# Nanobody recognition of a Lactobacillaceae tail assembly chaperone

The target was a tail assembly chaperone from Lactobacillaceae.

Target sequence: MLKLDLRNKDGKVEHFQETFVPALKLIEGLKLTPENFPDLDESDWMEKNAEFMASCFEDKSVTKQRILDGVAAWDFNKVFNTFNQQLFGIDPKKVAASESAEKKH

Starting nanobody, numbered sequentially along the chain: QVQLQESGGGLVQAGGSLRVSCAASGRTLSFINVAWFRQAPGKEREFLAAMSVGGKAYYGDSVRGRFTISRDYAKNSVDLQLDGLRPEDTAVYYCAAQFGGFRLSRESNYYYWGQGTQVTVSS

Predicted structure:
């Protein structure tokens, strides 16, 4: 299950989720590498990663621009990393109370 | 949550070699860009090398030709071979991970960090 929380222009947090994401999205995600896109700078990567996240939702209100507008600037890397943990089936922090090793940097 | 564990640090004579390894707890590193950094006492953390999810290696200028990053598929680890060690290489060596293709040498792009492994090079 993918989850994404986006703040709207009124300051309210909207909750989006997908219960089915095609396996094709894993292939597409694995191809988002610096060697496949050697000329992209950091801002280009933010846009490409936001576009990828949006593409995983059937809800078409979840767009690249909606994500870039709805995620705080200082949270974007964390949001993208959390999204990929959900997508690739990496162990999510469902037992966060026992997970004390989150790096604070 | 990805939790990273470094191993392979220790004491070595100048000119010697060590291999440090980075493994994720219970999970594959296959979908993750992994990098090695080091920090000597009183110095800023320094980028050493990165292995992209696509398998390409990237190196910092200070370690070019001496350190080699590689992925060990059998051990599910990303290793850094440290050759030609000098006393100035003495530091805590950290493994770090990120998703996506963000600039691999910038430490602020890494969200997951290990505890570090000490490498000490005696003269």

All structures and binding effects described here were computed, and none was measured.

## CDR1 and the target's hydrophobic surface

The first candidate, F31I in CDR1, was predicted to be highly advantageous and became the running best. Phe31 had rested against target Leu30 and Phe88; isoleucine kept those contacts and also reached Ile90. Binder Val2 and Val53 gained contacts as well, although CDR3 lost some with target Asn77. The smaller, branched side chain may have let the nanobody settle better onto this nonpolar patch.

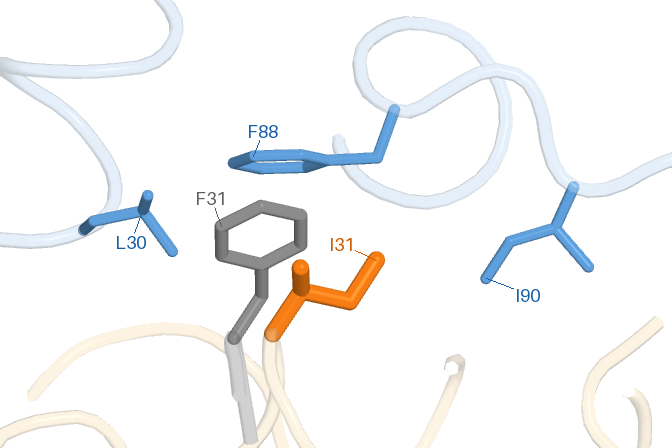
F31I beside target Leu30, Phe88 and Ile90, with the old side chain in gray, the new one in orange and target residues in blue. Here and below, any dashes link polar atoms that lie close in one sampled model; the text follows the consensus of the predictions, so the two can differ.

## CDR3 and its neighbours along the target's helices

S105D and Y110F, both in CDR3, together scored above the running best and were carried forward. Position 105 had no lasting contact in either form, and position 110 only grazed target Asn77 before and after. The contacts did not explain the gain.

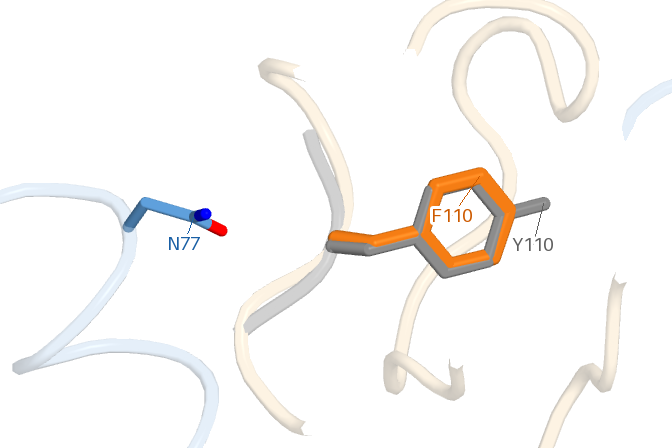
Y110F near target Asn77.

Combining Y58N in CDR2 with F99L and G101F in CDR3 was expected to hurt severely. No reliable binding arrangement emerged. Tyr58 had hydrogen-bonded to target Glu35, Phe99 had lain against Phe80, Asn81, Asn84, Gln85, Phe88 and Ile90, and Gly101 had made a backbone hydrogen bond with Leu32. Shortening the aromatic residues or enlarging the glycine could each have been responsible.

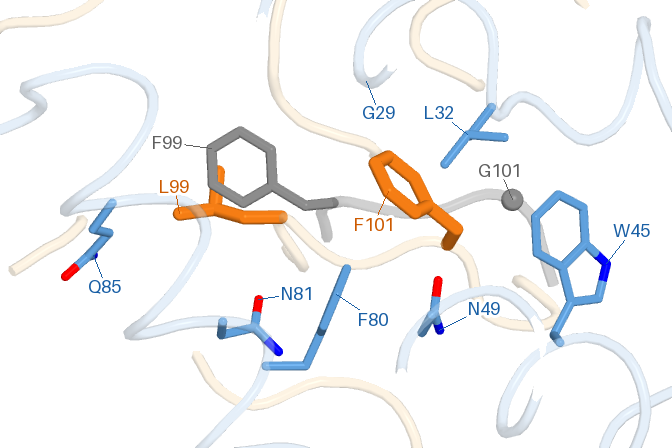
F99L and G101F among target Leu32, Trp45, Phe80, Asn81 and Gln85.

The candidate with V34T in CDR1 and Y111L in CDR3 scored far below the running best. Position 34 stayed clear of the target. Leu111 kept the tyrosine's contacts with target Lys78 and Asn81 but not Thr82, and binder Val2 lost its hold on Gln85. The shorter side chain may have covered the helix less fully, though this pair could not separate the two edits.

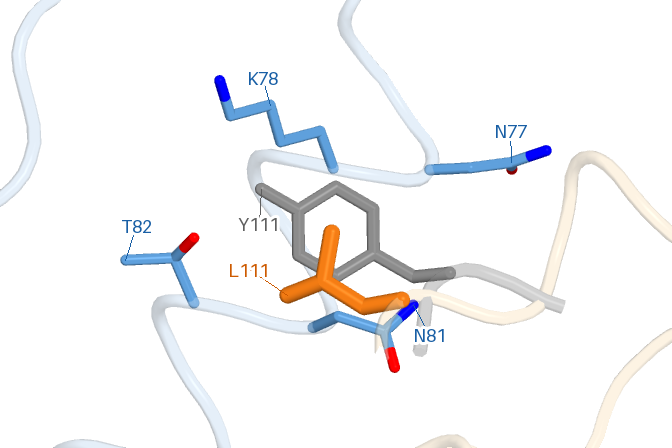
Y111L beside target Asn77, Lys78, Asn81 and Thr82.

F99N with S108L was predicted to be very damaging, and the complex could not be modelled with confidence. Ser108 had only brushed target Asn77, whereas Phe99 had been extensively packed. The likelier cause was replacing that broad ring with a small polar amide next to target Phe80 and Phe88.

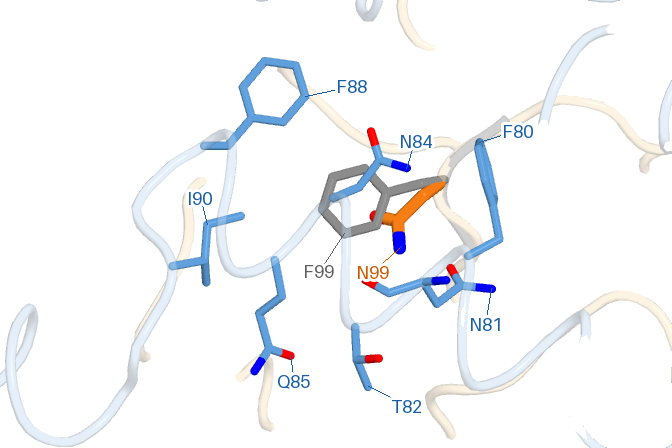
F99N laid onto the earlier design's pose, among target Phe80, Asn81, Asn84, Gln85, Phe88 and Ile90.

A large loss was also predicted for F99L, G100D and Y112W in CDR3, which left the nanobody's placement uncertain. Besides removing the Phe99 ring, these edits put a charge where Gly100 had skimmed target Leu32, Asn49 and Phe80. They also replaced Tyr112, which had hydrogen-bonded to Gln85 and the Asn81 backbone. No single edit could be blamed.

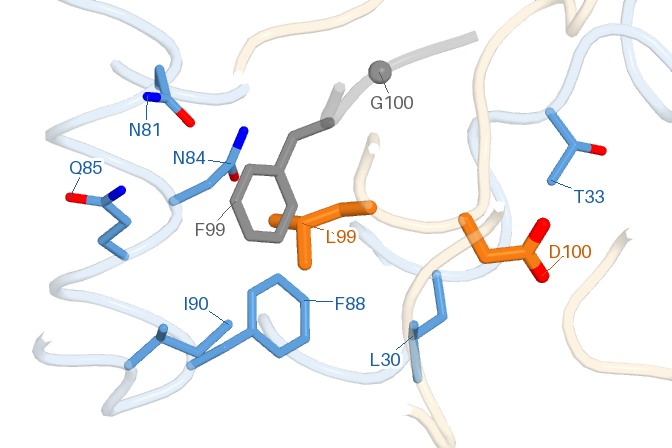
F99L and G100D near target Leu30, Thr33, Asn81, Asn84 and Phe88.

## The flanks of the interface

I32L in CDR1 was predicted to be harmless, scoring about level with the running best, and was not kept. Neither side chain engaged the target steadily, so exchanging these similar hydrophobic residues probably changed little.

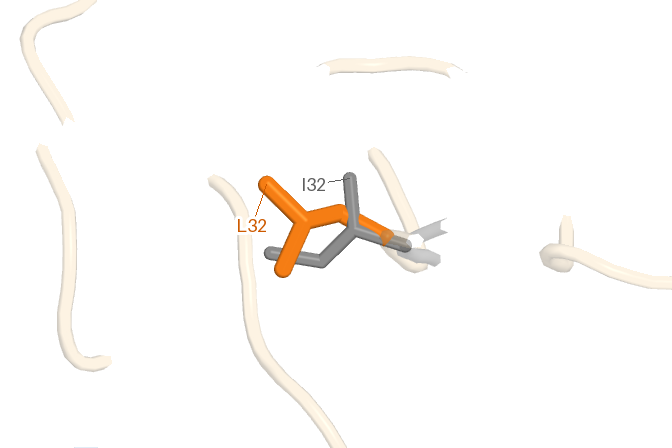
I32L, with no target residue close enough to be drawn.

R106S and Y111D in CDR3 were together predicted to be very harmful. Serine lost the arginine's salt bridge to target Glu42. Asp111 offered a hydrogen bond to Asn81 in place of the tyrosine's packing against Lys78, Asn81 and Thr82, and the nanobody shifted. The new polar bond apparently could not make up for what was removed.

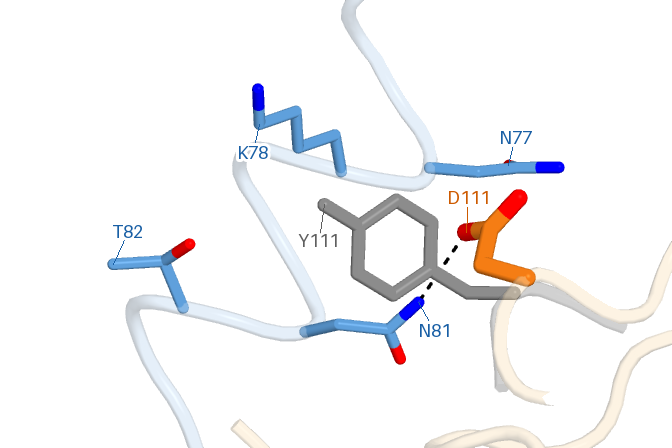
Y111D beside target Asn77, Lys78, Asn81 and Thr82.

In CDR2, K56P with Y58I scored far below the running best and gave no dependable model of the complex. Lys56 had leaned on target Glu35, while Tyr58 had hydrogen-bonded to its side chain and backbone. Neither replacement could donate a side-chain hydrogen bond to that acid, and proline may also have distorted the loop.

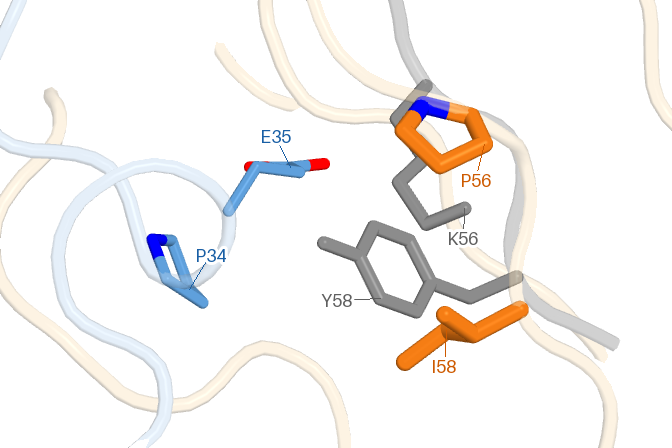
K56P and Y58I near target Pro34 and Glu35.

On its own, Y111L was expected to hurt, though less than it had alongside V34T. Leucine again touched target Lys78 and Asn81 but missed Thr82, suggesting that the tyrosine's longer reach was useful in this version of CDR3.

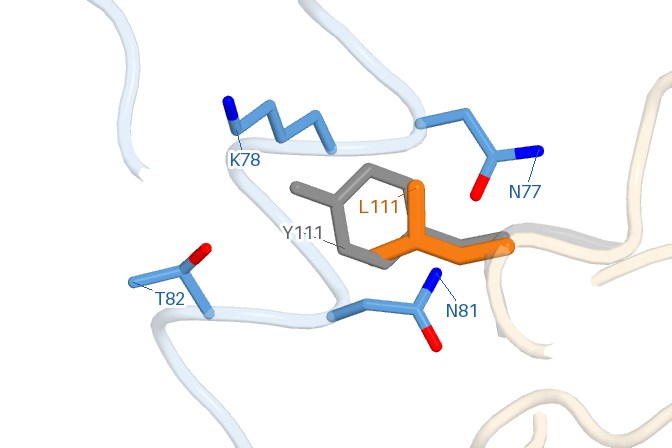
Y111L alongside target Asn77, Lys78, Asn81 and Thr82.

The combination of V53L, Y58K and G100I was predicted to be severely damaging, with no convincing placement on the target. Val53 had touched target Leu30, Tyr58 had bonded to Glu35, and Gly100 had lain close to Leu32 and Phe80. Lysine could in principle pair with the glutamate, but any such benefit may have been outweighed by the lost ring or by crowding at positions 53 and 100.

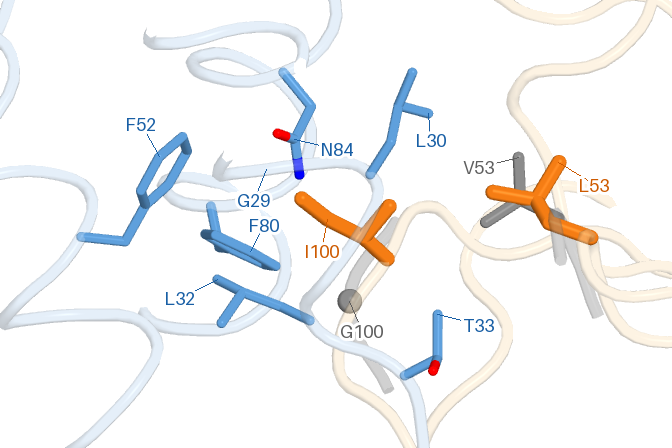
V53L and G100I among target Gly29, Leu30, Leu32, Thr33, Phe52 and Phe80.

G26A in CDR1 was predicted to be tolerated, with essentially no change, and was left behind. Neither residue made steady contact. Elsewhere, hydrogen bonds to target Asn49 and Glu42 appeared while binder Ile31 and Phe102 lost some packing, changes that may have offset one another.

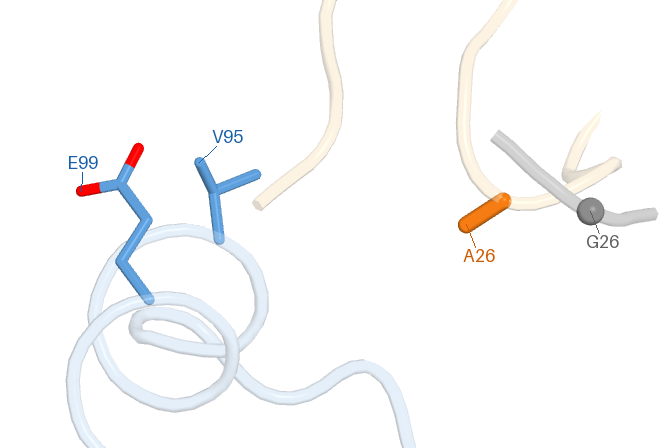
G26A near target Val95 and Glu99.

The candidate carrying R27K and T28V in CDR1 and N109Y in CDR3 scored below the running best. Position 27 stayed unengaged, and position 28 still touched target Ile90. Tyr109 traded a backbone hydrogen bond to Asn77 for packing and a hydrogen bond at Glu42. Binder Arg106 lost its salt bridge to that glutamate, and Gly101 its bond to Leu32. The tyrosine may have displaced existing interactions instead of adding to them.

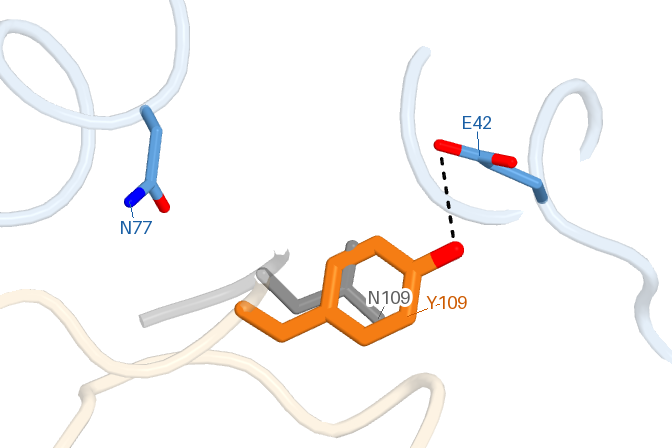
N109Y near target Glu42 and Asn77.

## CDR3 from tip to base

R27Y, G101R and F102Y were together expected to hurt badly, and the binding geometry was unresolved. Arg27 had made no regular contact, but Gly101 had bonded to the backbone of target Leu32, and Phe102 had packed against Asp41, Glu42 and Trp45. A long, charged arginine may have been hard to accommodate so close to the target, although the other edits could have contributed.

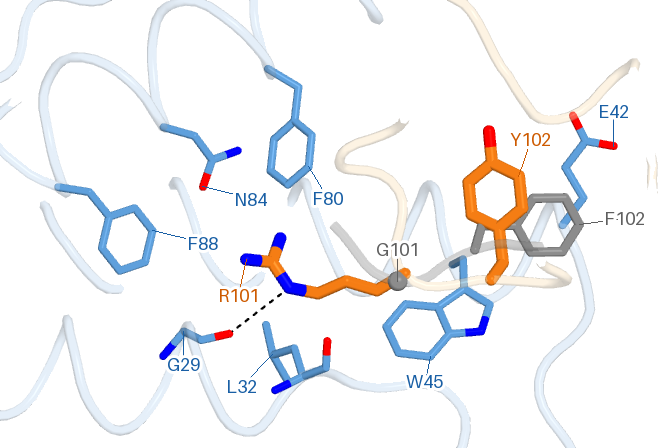
G101R and F102Y among target Leu32, Glu42, Trp45, Phe80 and Phe88.

V34T, Q98V and Y111L were jointly predicted to be advantageous, and this candidate became the running best. Thr34 remained off the interface, and Val98, like the glutamine, only grazed target Asn77 and Asn81. Leu111 now touched Asn77 as well as Lys78 and Asn81, and binder Tyr58 gained Pro34. The Arg106 salt bridge disappeared, as did the hydrogen bonds from Gly101 and Tyr112 to the target's backbone.

V34T and Y111L alone had scored far below the same parent, so Q98V made the difference in this combination. Its direct contacts did not show why; a β-branched residue may have supported the base of CDR3 in a shape that suited Leu111.

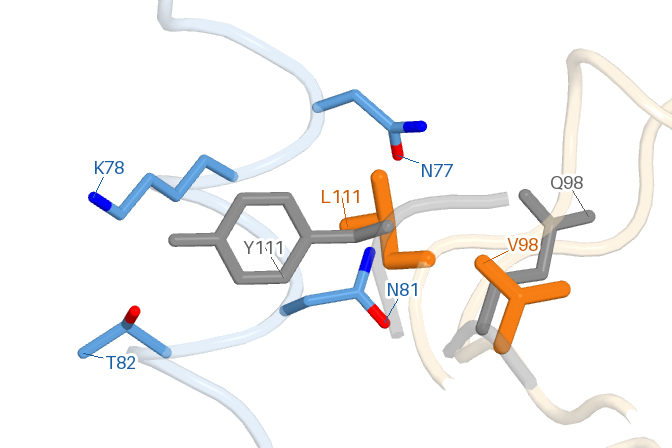
Q98V and Y111L beside target Asn77, Lys78, Asn81 and Thr82.

S52A, V98I and F99I scored far below the new running best and yielded no trustworthy complex. Alanine removed the Ser52 hydroxyl that had bonded to target Glu35. Isoleucine added bulk at the lightly engaged position 98 and replaced the well-packed ring at 99. Both the CDR2 and CDR3 anchors may have suffered.

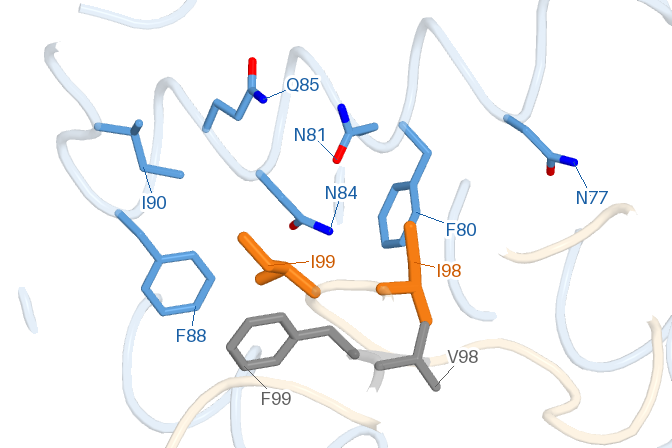
V98I and F99I near target Asn77, Phe80, Asn81, Gln85 and Phe88.

T28I with Y112F was predicted to be strongly harmful. Position 28 kept touching target Ile90, but Phe112 lacked the tyrosine's hydrogen bond to Gln85 and made only glancing contact there and at Asn81. Binder Val2 also lost Gln85, and Phe99 lost Phe80, even as the Arg106 salt bridge returned. The missing hydroxyl was the likelier cause, though it was not tested alone.

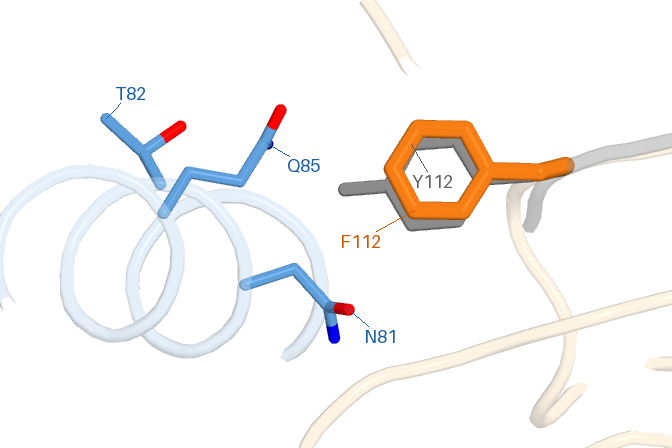
Y112F beside target Asn81, Thr82 and Gln85.

F99Y, G101F and F102H were expected to hurt considerably. Phe101 spread across target Leu32, Thr33, Phe37, Leu40, Trp45, Lys48 and Asn49, but the nanobody moved. Tyr99 lost Phe80 and Asn81, and His102 met Phe80 instead of Asp41, Glu42 and Trp45. The extensive new packing seemed to come at the expense of the established fit.

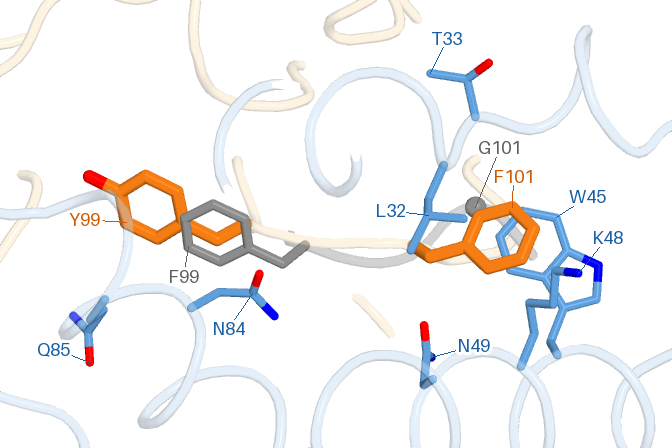
F99Y and G101F among target Leu32, Thr33, Trp45, Asn49, Asn84 and Gln85.

F99K alone was predicted to be very damaging, leaving no credible bound arrangement. Phe99 had covered target Phe80, Asn81, Asn84, Gln85 and Phe88, and a flexible, charged chain presumably could not replace its flat nonpolar face. This isolated edit supported the importance of Phe99 suggested by the combined ones.

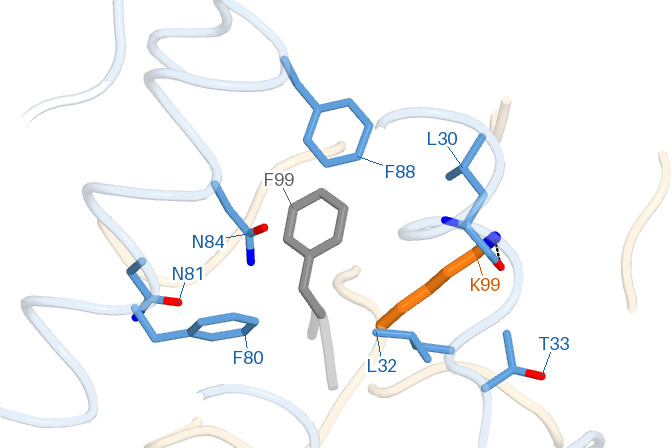
F99K near target Leu30, Leu32, Phe80, Asn81, Asn84 and Phe88.

## The assembled interface

The overall best design carried F31I, V34T, Q98V, S105D, Y110F and Y111L. It scored far above the start, and its interface was predicted with confidence.

Final sequence: QVQLQESGGGLVQAGGSLRVSCAASGRTLSIINTAWFRQAPGKEREFLAAMSVGGKAYYGDSVRGRFTISRDYAKNSVDLQLDGLRPEDTAVYYCAAVFGGFRLDRESNFLYWGQGTQVTVSS

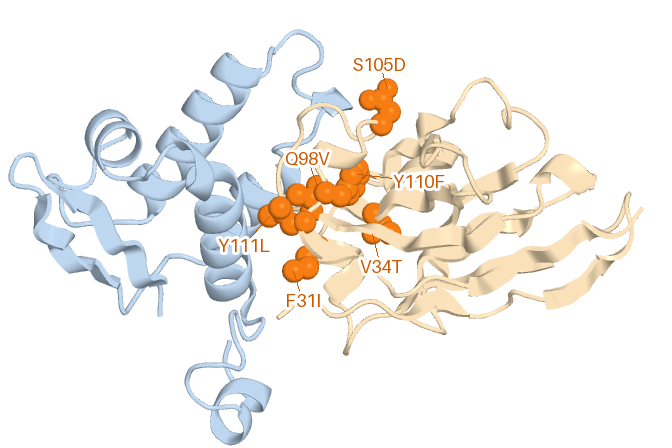
The whole final complex, with the target in pale blue, the binder in pale orange and side chains that differ from the start as orange spheres.

The predictions favored a hydrophobic core, with binder Ile31 against target Leu30, Phe88 and Ile90, and Phe99 against the helix spanning Phe80 to Phe88. They also favored keeping the polar anchors around it: binder Ser52 and Tyr58 at target Glu35, and Tyr112 with Val2 at Gln85. Phe102 supplied an aromatic contact with target Trp45. Leucine at binder position 111 was favored only in the combination containing Val98, whereas the Arg106 salt bridge proved dispensable in the models.

The predictions argued against replacing Phe99, removing the hydroxyls that met Glu35 and Gln85, or enlarging binder Gly100 and Gly101, although most of this evidence came from combined edits. They favored side chains that fitted the existing arrangement over bulk that added contacts while displacing it.